Side-chain replacements in a minibinder for nucleoside 2-deoxyribosyltransferase

The surface that this binder covers on nucleoside 2-deoxyribosyltransferase is built mostly from helices. Glycines and alanines lie along its middle, and around them stand aromatic and aliphatic side chains, some charged groups, and a short polar stretch of serine, glutamate and threonine. The binder is a helical miniprotein of 69 residues.

Target sequence: MKAYIGIKYYEDYRNKTIIDKISSALERNGYRASCIVRDIQNHQVRYNPQELMKLTFKEIDECNLVIIDLTEKGVGLGIEAGYAFAKGIRIITIAKEGSDISETLEGISKEIFFYKDIEDIEMAIDKL

Starting binder sequence: NVSPEADELAVAFYIGWAAYLRRAEASPEEARRVLERFHERLPGVWERSPRFRRAHQAIARYFGLPPFS

This is the structural model for those sequences.
């Protein structure tokens, strides 16, 4: 089983710890974790936007689950979510407590989970 | 009460579903099922976002489907 992680890209990679924790929790639960931010965008290789989107869709095509962290909204997250929902892949949205979850993501997610700390994320994924 | 960020996200969603339909080489029947799921699951967005409705209707037209209401 494979799971895709959709999360905001930061040039300074300040969300590395959250990405690592989501990935570790997924792997402990039998999912191979895929994350374009971790695996492609964090490396110093430039991709044109069209190639990046093709790579992203190819990764999602192989996944049984999509985890969207919506703590920060972004156009890329919307595109990934829309693609996964159209394909019928299970979507779970997570976000830091206090985040504004758009009605769009709420409507297409199987579950929405707010977290204060890393243990909350692991608990949510353990219940998959 | 669609914020600019929420409206931008709704547009991003229709880009994503259009990309799926194109990559999957969807039949009109498959496209209809996807369009129904979006319409069914996003009634508030449908009601409050003309851009979302226009995008949904454009995809329907491309596949020769009647518009949703």
């Amino acid at each position: 089983m494979k799971a895709y992680i959709g999360i905001k890209y930061y040039e300074d990679y300040r969300n590395k710890t959250i990405i690592d924790k989501i990935s570790s929790a997924l792997e402990r639960n039998g999912y191979r974790a895929s994350c374009i931010v971790r695996d492609i965008q964090n490396h110093q290789v430039r991709y044109n936007p069209q190639e990046l989107m093709k790579l992203t869709f190819k990764e999602i095509d192989e996944c049984n689950l999509v985890i969207i962290d919506l703590t920060e909204k972004g156009v890329g997250l919307g595109i990934e979510a829309g693609y996964a929902f159209a394909k019928g892949i299970r979507i779970i949205t997570i976000a830091k407590e206090g985040s504004d979850i758009s009605e769009t993501l709420e409507g297409i997610s199987k579950e929405i989970f707010f977290y204060k700390d890393i243990e909350d994320i692991e608990m949510a994924i353990d219940k998959l | 009460n669609v914020s600019p960020e929420a409206d931008e996200l709704a547009v991003a969603f229709y880009i994503g579903w259009a990309a799926y339909l194109r990559r999957a080489e969807a039949s009109p029947e498959e496209a209809r099922r996807v369009l129904e799921r979006f319409h069914e699951r996003l009634p508030g967005v449908w009601e409050r976002s003309p851009r979302f409705r226009r995008a949904h209707q454009a995809i329907a037209r491309y596949f020769g489907l009647p518009p949703f209401s």

All structures and effects on binding described here are inferred by computation, not observed in experiments.

At the start, the binder's first helix lies across the target's Gly78, Ile79 and Gly82 and reaches its Phe57, Asp61 and Tyr83. The second helix covers the target's Phe85 and Ala86, while the following loop and third helix meet its Glu103, Thr104, Gly107 and Ile108. Each mutant is compared with the working design, meaning the best sequence up to that point.

The first mutant has glutamate in place of Ala6, and the prediction is a gain for binding. Alanine, in the binder's first helix, has no steady contact with the target. Glutamate reaches the target's Ser102 and Glu103 and forms hydrogen bonds to the backbone of Glu103 and Thr104 and to the Thr104 side chain. A carboxylate is a good acceptor for backbone amides and hydroxyls, which probably explains the benefit. Glu6 enters the working design.

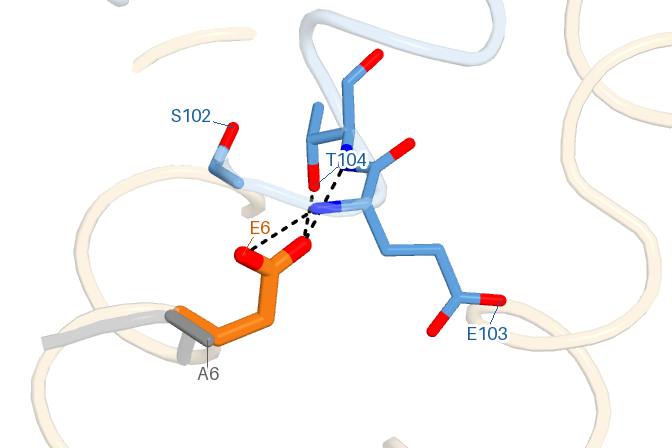
Glutamate (orange) in place of the binder's Ala6 (gray), with the target's Ser102, Glu103 and Thr104 in blue. The close-ups each come from a single predicted structure, whose polar contacts are dashed; the description keeps to bonds found in a majority of the models.

With tryptophan in place of Arg37, in the second helix, predicted affinity is greatly reduced. Arginine rests against the target's Phe85 and hydrogen-bonds to the backbone of Phe85 and Ala86. Tryptophan touches Phe85 and Ile108 but makes neither bond. Its neighbors in the binder also suffer: Val34 leaves the target's Ala86, and Arg41 loses its hold on the target's Phe85 and Gly107 backbone. The bulky indole appears to disturb this whole edge of the interface, and Arg37 stays.

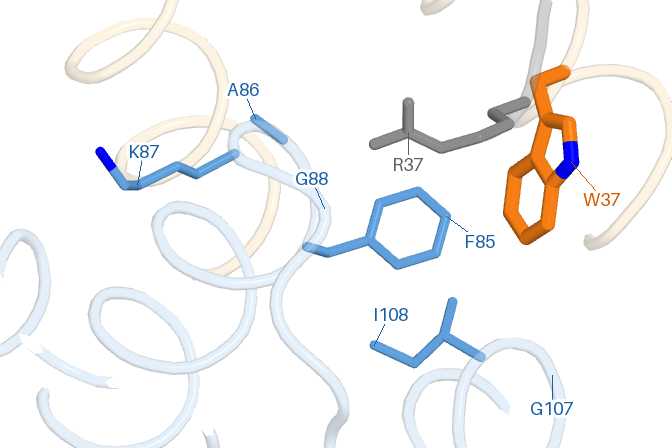
Tryptophan in place of the binder's Arg37, with target residues including Phe85, Ala86, Gly107 and Ile108.

The computed effect on affinity of valine in place of Trp17 is beneficial. Tryptophan at this first-helix position touches the target's Ala86, whereas valine meets both Ala86 and Gly82. A compact side chain may fit more closely against these small residues. The binder's Arg37 gives up its hydrogen bond to the Ala86 backbone, evidently an affordable loss, and Val17 is carried forward.

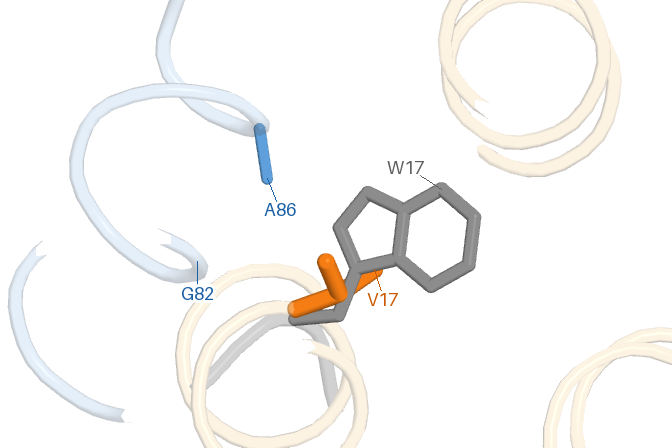
Valine in place of the binder's Trp17, beside the target's Gly82 and Ala86.

For leucine in place of Tyr20, the modelled verdict is that binding holds steady. Both side chains lie against the target's Tyr83, Ala86 and Lys87, and in the mutant the binder's Ala19 also touches Tyr83. Nonpolar bulk seems sufficient at this point on the first helix, with or without a ring and hydroxyl. A tie leaves the working design as it is, so Tyr20 remains.

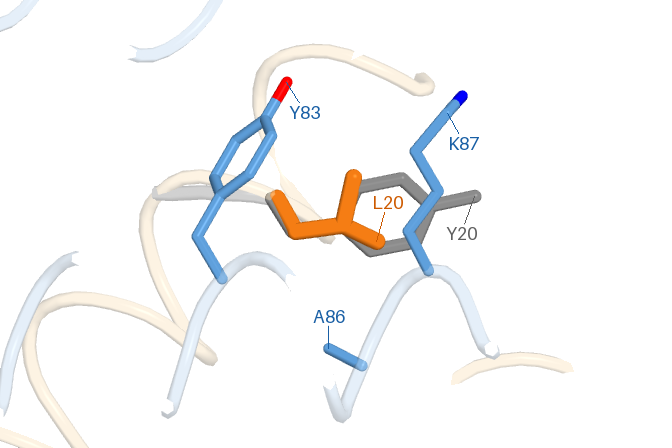
Leucine in place of the binder's Tyr20, beside the target's Tyr83, Ala86 and Lys87.

With tyrosine in place of Arg48, the binder is expected to bind less tightly. Arginine extends from the third helix to form a salt bridge with the target's Glu103. Tyrosine finds no lasting partner, and the binder's Arg41 also slips off the target's Phe85. The cost could come from the missing charge pair, from accommodating the ring, or from both. The replacement is set aside.

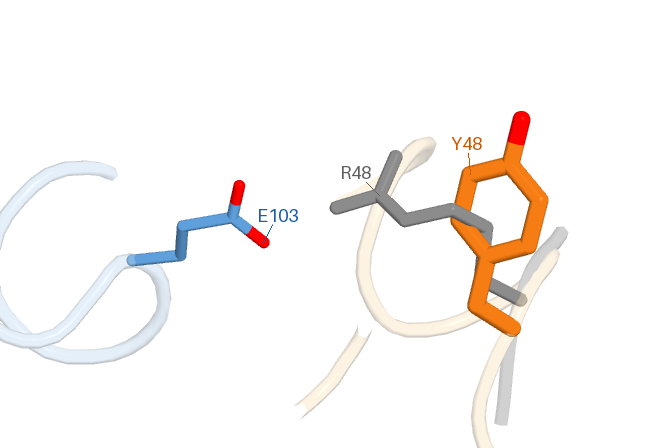
Tyrosine in place of the binder's Arg48, with the target's Glu103.

Threonine in place of Gly16 amounts to a large predicted loss for binding. Glycine, in the first helix, only grazes the target's Ile79, Gly82 and Tyr83. Threonine presses against them, but the binder's Ile15 loses the target's Ile79, and its Ala19 and Arg23 lose the target's Phe57. New contacts from the binder's Leu9 to the target's Ser102 and Thr104 do not compensate. The branched side chain probably acts as a wedge between closely fitted helices, and Gly16 is kept.

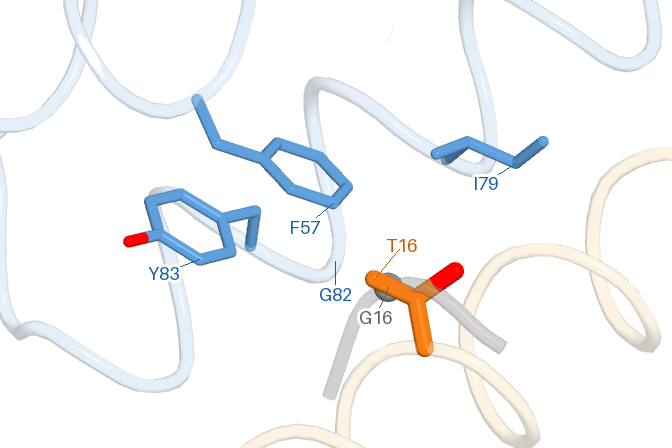
Threonine in place of the binder's Gly16, with the target's Phe57, Ile79, Gly82 and Tyr83.

Computed affinity with leucine in place of Tyr14 is essentially unchanged. Although this position belongs to the first helix, neither side chain makes a steady contact with the target, so the interface has little to gain or lose. The working design retains Tyr14.

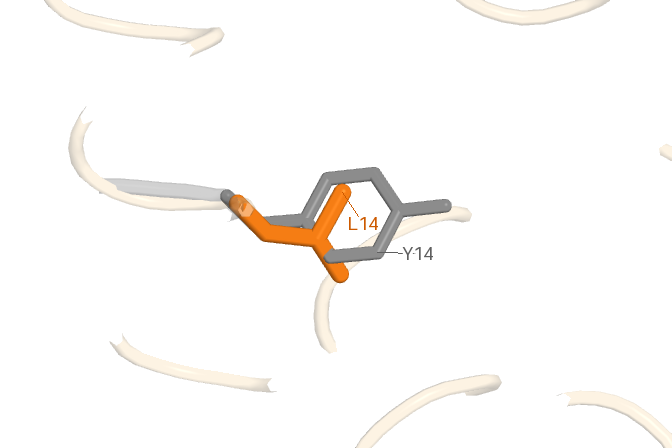
Leucine in place of the binder's Tyr14, with no target residue near enough to be drawn.

Little or no effect on affinity is expected from glutamine in place of Arg37. Glutamine still leans on the target's Phe85 but lacks arginine's hydrogen bond to that residue's backbone. Nearby, the binder's Arg41 gains contact with the target's Ile108, while its Leu42 parts from the target's Gly107. The hydrogen bond thus looks dispensable, which points toward bulk as the trouble with tryptophan. Arg37 remains.

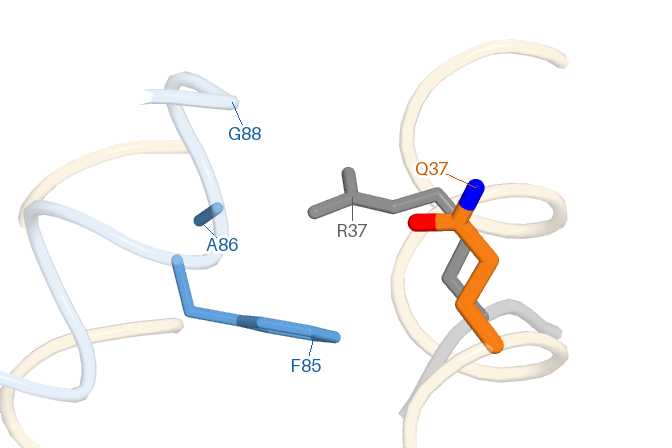
Glutamine in place of the binder's Arg37, near the target's Phe85, Ala86 and Gly88.

For glycine in place of Phe13, the verdict is improved binding in the model. Phenylalanine spreads from the first helix over the target's Gly78, Ala81, Gly82, Thr104, Leu105 and Ile108, whereas glycine merely brushes Gly78, Ile79 and Gly82. Yet new contacts appear along the helix: the binder's Glu5, Ala10 and Ala19 meet the target's Lys73, Thr104 and Tyr83, respectively. Removing the ring plausibly lets the whole helix settle against the glycine-rich surface. A side chain with extensive contacts may therefore still be in the way. Gly13 joins the working design.

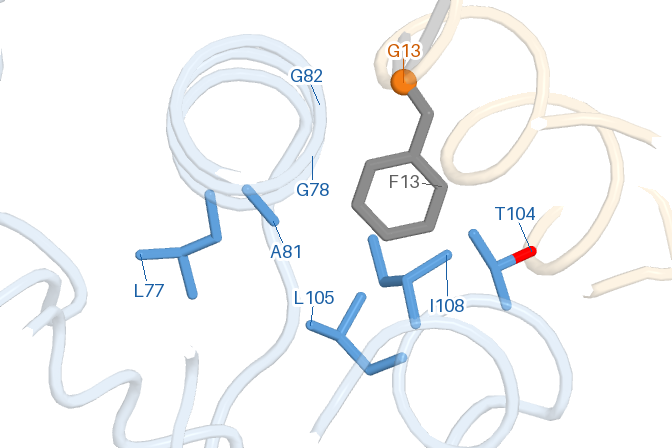
Glycine in place of the binder's Phe13, with target residues including Gly78, Ala81, Gly82, Thr104, Leu105 and Ile108.

With tyrosine in place of Arg37, the binder is expected to bind about as tightly as before. In the current working design, arginine again hydrogen-bonds to the backbone of both Phe85 and Ala86 on the target. Tyrosine gives up those bonds and preserves the contact with Phe85, where an aromatic ring may be a fair substitute. It is not adopted.

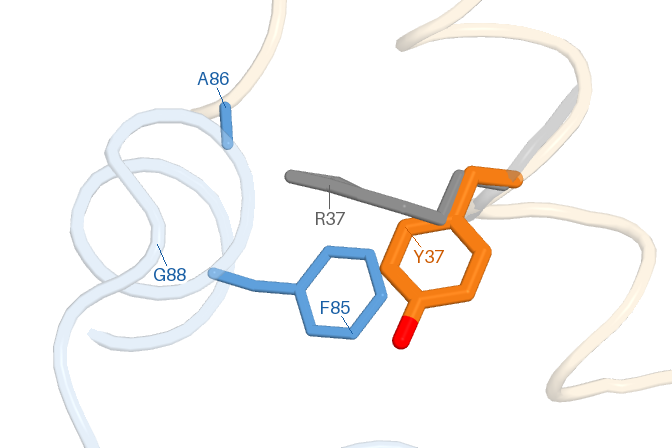
Tyrosine in place of the binder's Arg37, near the target's Phe85, Ala86 and Gly88.

Leucine in place of Ala19 is, by prediction, a non-event for binding. Alanine touches the target's Phe57 and Tyr83 from the first helix, while leucine touches only Phe57. The extra nonpolar bulk seems to be tolerated beside these rings without fitting them any better, and Ala19 stays.

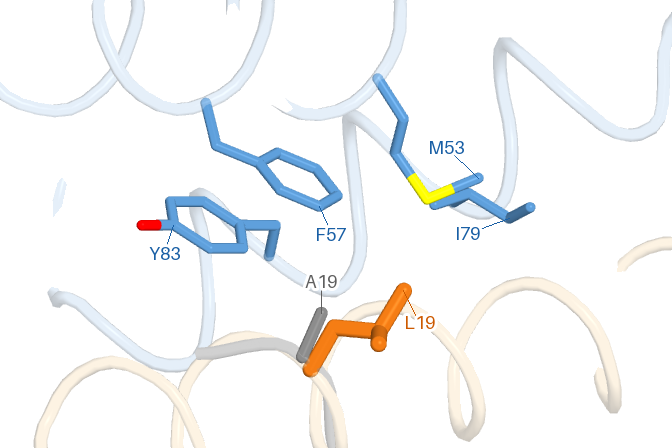
Leucine in place of the binder's Ala19, with the target's Met53, Phe57, Ile79 and Tyr83.

Modelled affinity with asparagine in place of Arg48 is about the same. The salt bridge to the target's Glu103 disappears, and asparagine has no steady contact of its own. The binder also loses the bond from Arg37 to the target's Ala86 backbone and the contact from Leu42 to the target's Ile108, but its Val45 backbone gains a hydrogen bond to Glu103, which may compensate. Loss of the salt bridge alone is thus unlikely to explain the tyrosine result at this position, although that mutant came from an earlier working design. Arg48 is retained.

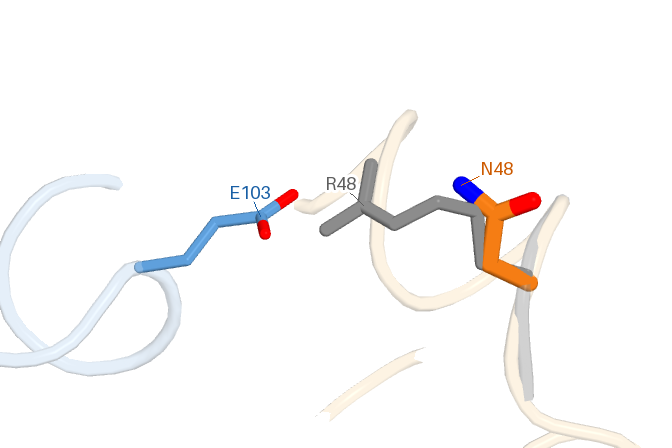
Asparagine in place of the binder's Arg48, with the target's Glu103.

The predicted effect of asparagine in place of Ala10 is detrimental to affinity. Alanine, in the first helix, sits against the target's Thr104, and asparagine forms a hydrogen bond with it. One turn away, however, the binder's Glu6 loses its hydrogen bonds to the target's Ser102 and Thr104 backbone, and its snug contact with the target's Glu103 gives way to a close approach of like charges. The new bond apparently comes at the price of a better polar network, so Ala10 is kept.

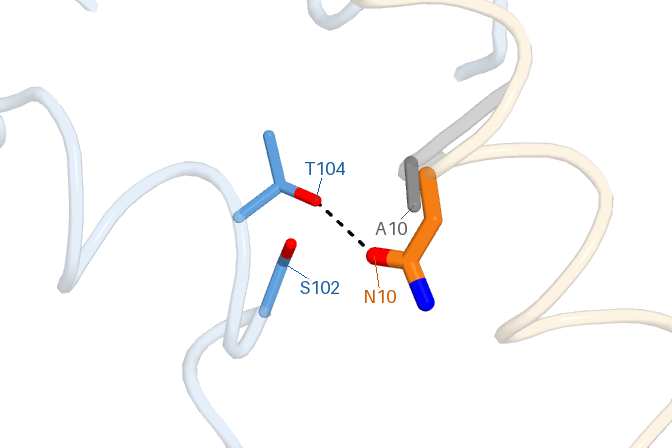
Asparagine in place of the binder's Ala10, beside the target's Ser102 and Thr104.

For alanine in place of Val45, the computed verdict is that binding worsens. Valine, in the third helix, rests on the target's Glu103, a contact that the shorter alanine does not maintain. The binder's Glu6 loses a hydrogen bond to the target's Thr104 and comes near the negative charge of Glu103. The binder's Arg37 and Leu42 also let go of the target's Ala86 backbone and Ile108, respectively. Valine may brace this part of the interface, and it stays.

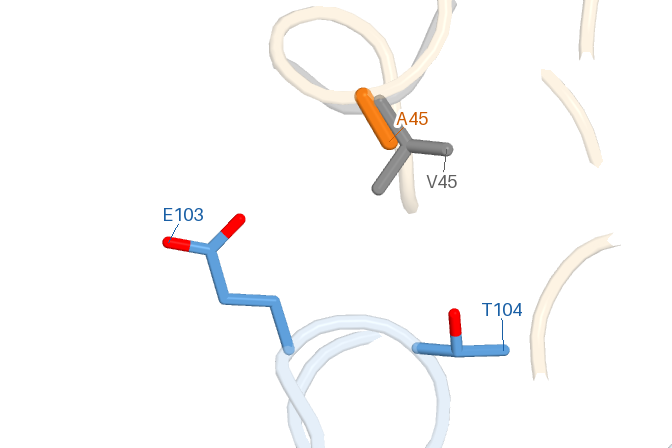
Alanine in place of the binder's Val45, with the target's Glu103 and Thr104.

With phenylalanine in place of Arg37, the binder is expected to hold the target about as tightly. Like tyrosine, phenylalanine lies against the target's Phe85 without arginine's hydrogen bonds to the Phe85 and Ala86 backbone. The similar outcomes suggest that the tyrosine hydroxyl matters little and that a single ring fits here. The working design keeps Arg37.

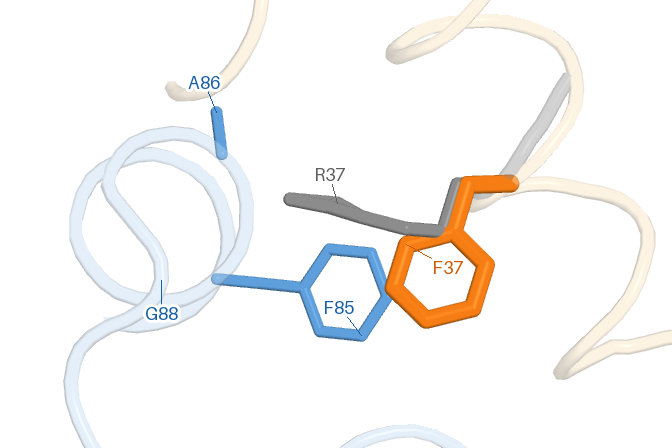
Phenylalanine in place of the binder's Arg37, near the target's Phe85, Ala86 and Gly88.

Leucine in place of Ala10 reads as a loss for binding in the prediction. Despite its size, leucine only skims the target's Thr104, against which alanine sits closely. The binder's Ala19, Arg37 and Leu42 lose their respective contacts with the target's Tyr83, Ala86 backbone and Ile108. Since both a polar and a nonpolar replacement fare worse, limited room is the likely constraint, and Ala10 remains.

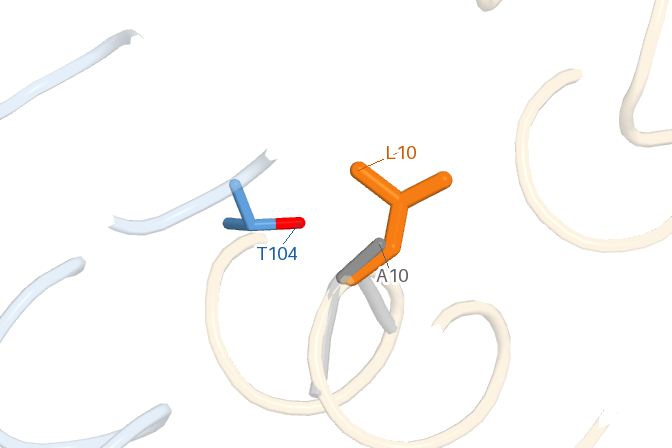
Leucine in place of the binder's Ala10, beside the target's Thr104.

The best design overall carries glutamate in place of Ala6, glycine in place of Phe13 and valine in place of Trp17. It is predicted to bind far better than the starting sequence, and its interface is modelled with confidence.

Final binder sequence: NVSPEEDELAVAGYIGVAAYLRRAEASPEEARRVLERFHERLPGVWERSPRFRRAHQAIARYFGLPPFS

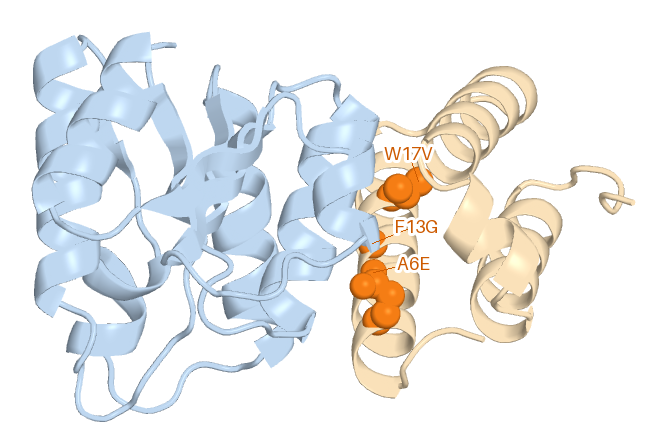
The whole final complex, with the target in pale blue, the binder in pale orange, and the side chains that differ from the start as orange spheres.

For this target, the predictions favor a first helix with small residues along its contact face: alanine at binder position 10, glycine at 13 and 16, and valine at 17. Around these, the binder's Leu9, Ala12, Ile15, Ala19 and Tyr20 supply nonpolar contact, with leucine serving about equally at 19 or 20. Polar contacts flank this stretch, with the binder's Glu6 hydrogen-bonding to the target's Ser102 through Thr104, and its Arg23, which is never varied, pairing with the target's Asp61.

Beyond the first helix, the predictions favor valine at binder position 45 against the target's Glu103. Position 37 can cover the target's Phe85 with arginine, glutamine, tyrosine or phenylalanine, and position 48 accepts arginine or asparagine. The choices to avoid are tryptophan at 37, tyrosine at 48, alanine at 45, and added bulk at 10, 13, 16 or 17, where the binder appears to do best lying close against the target.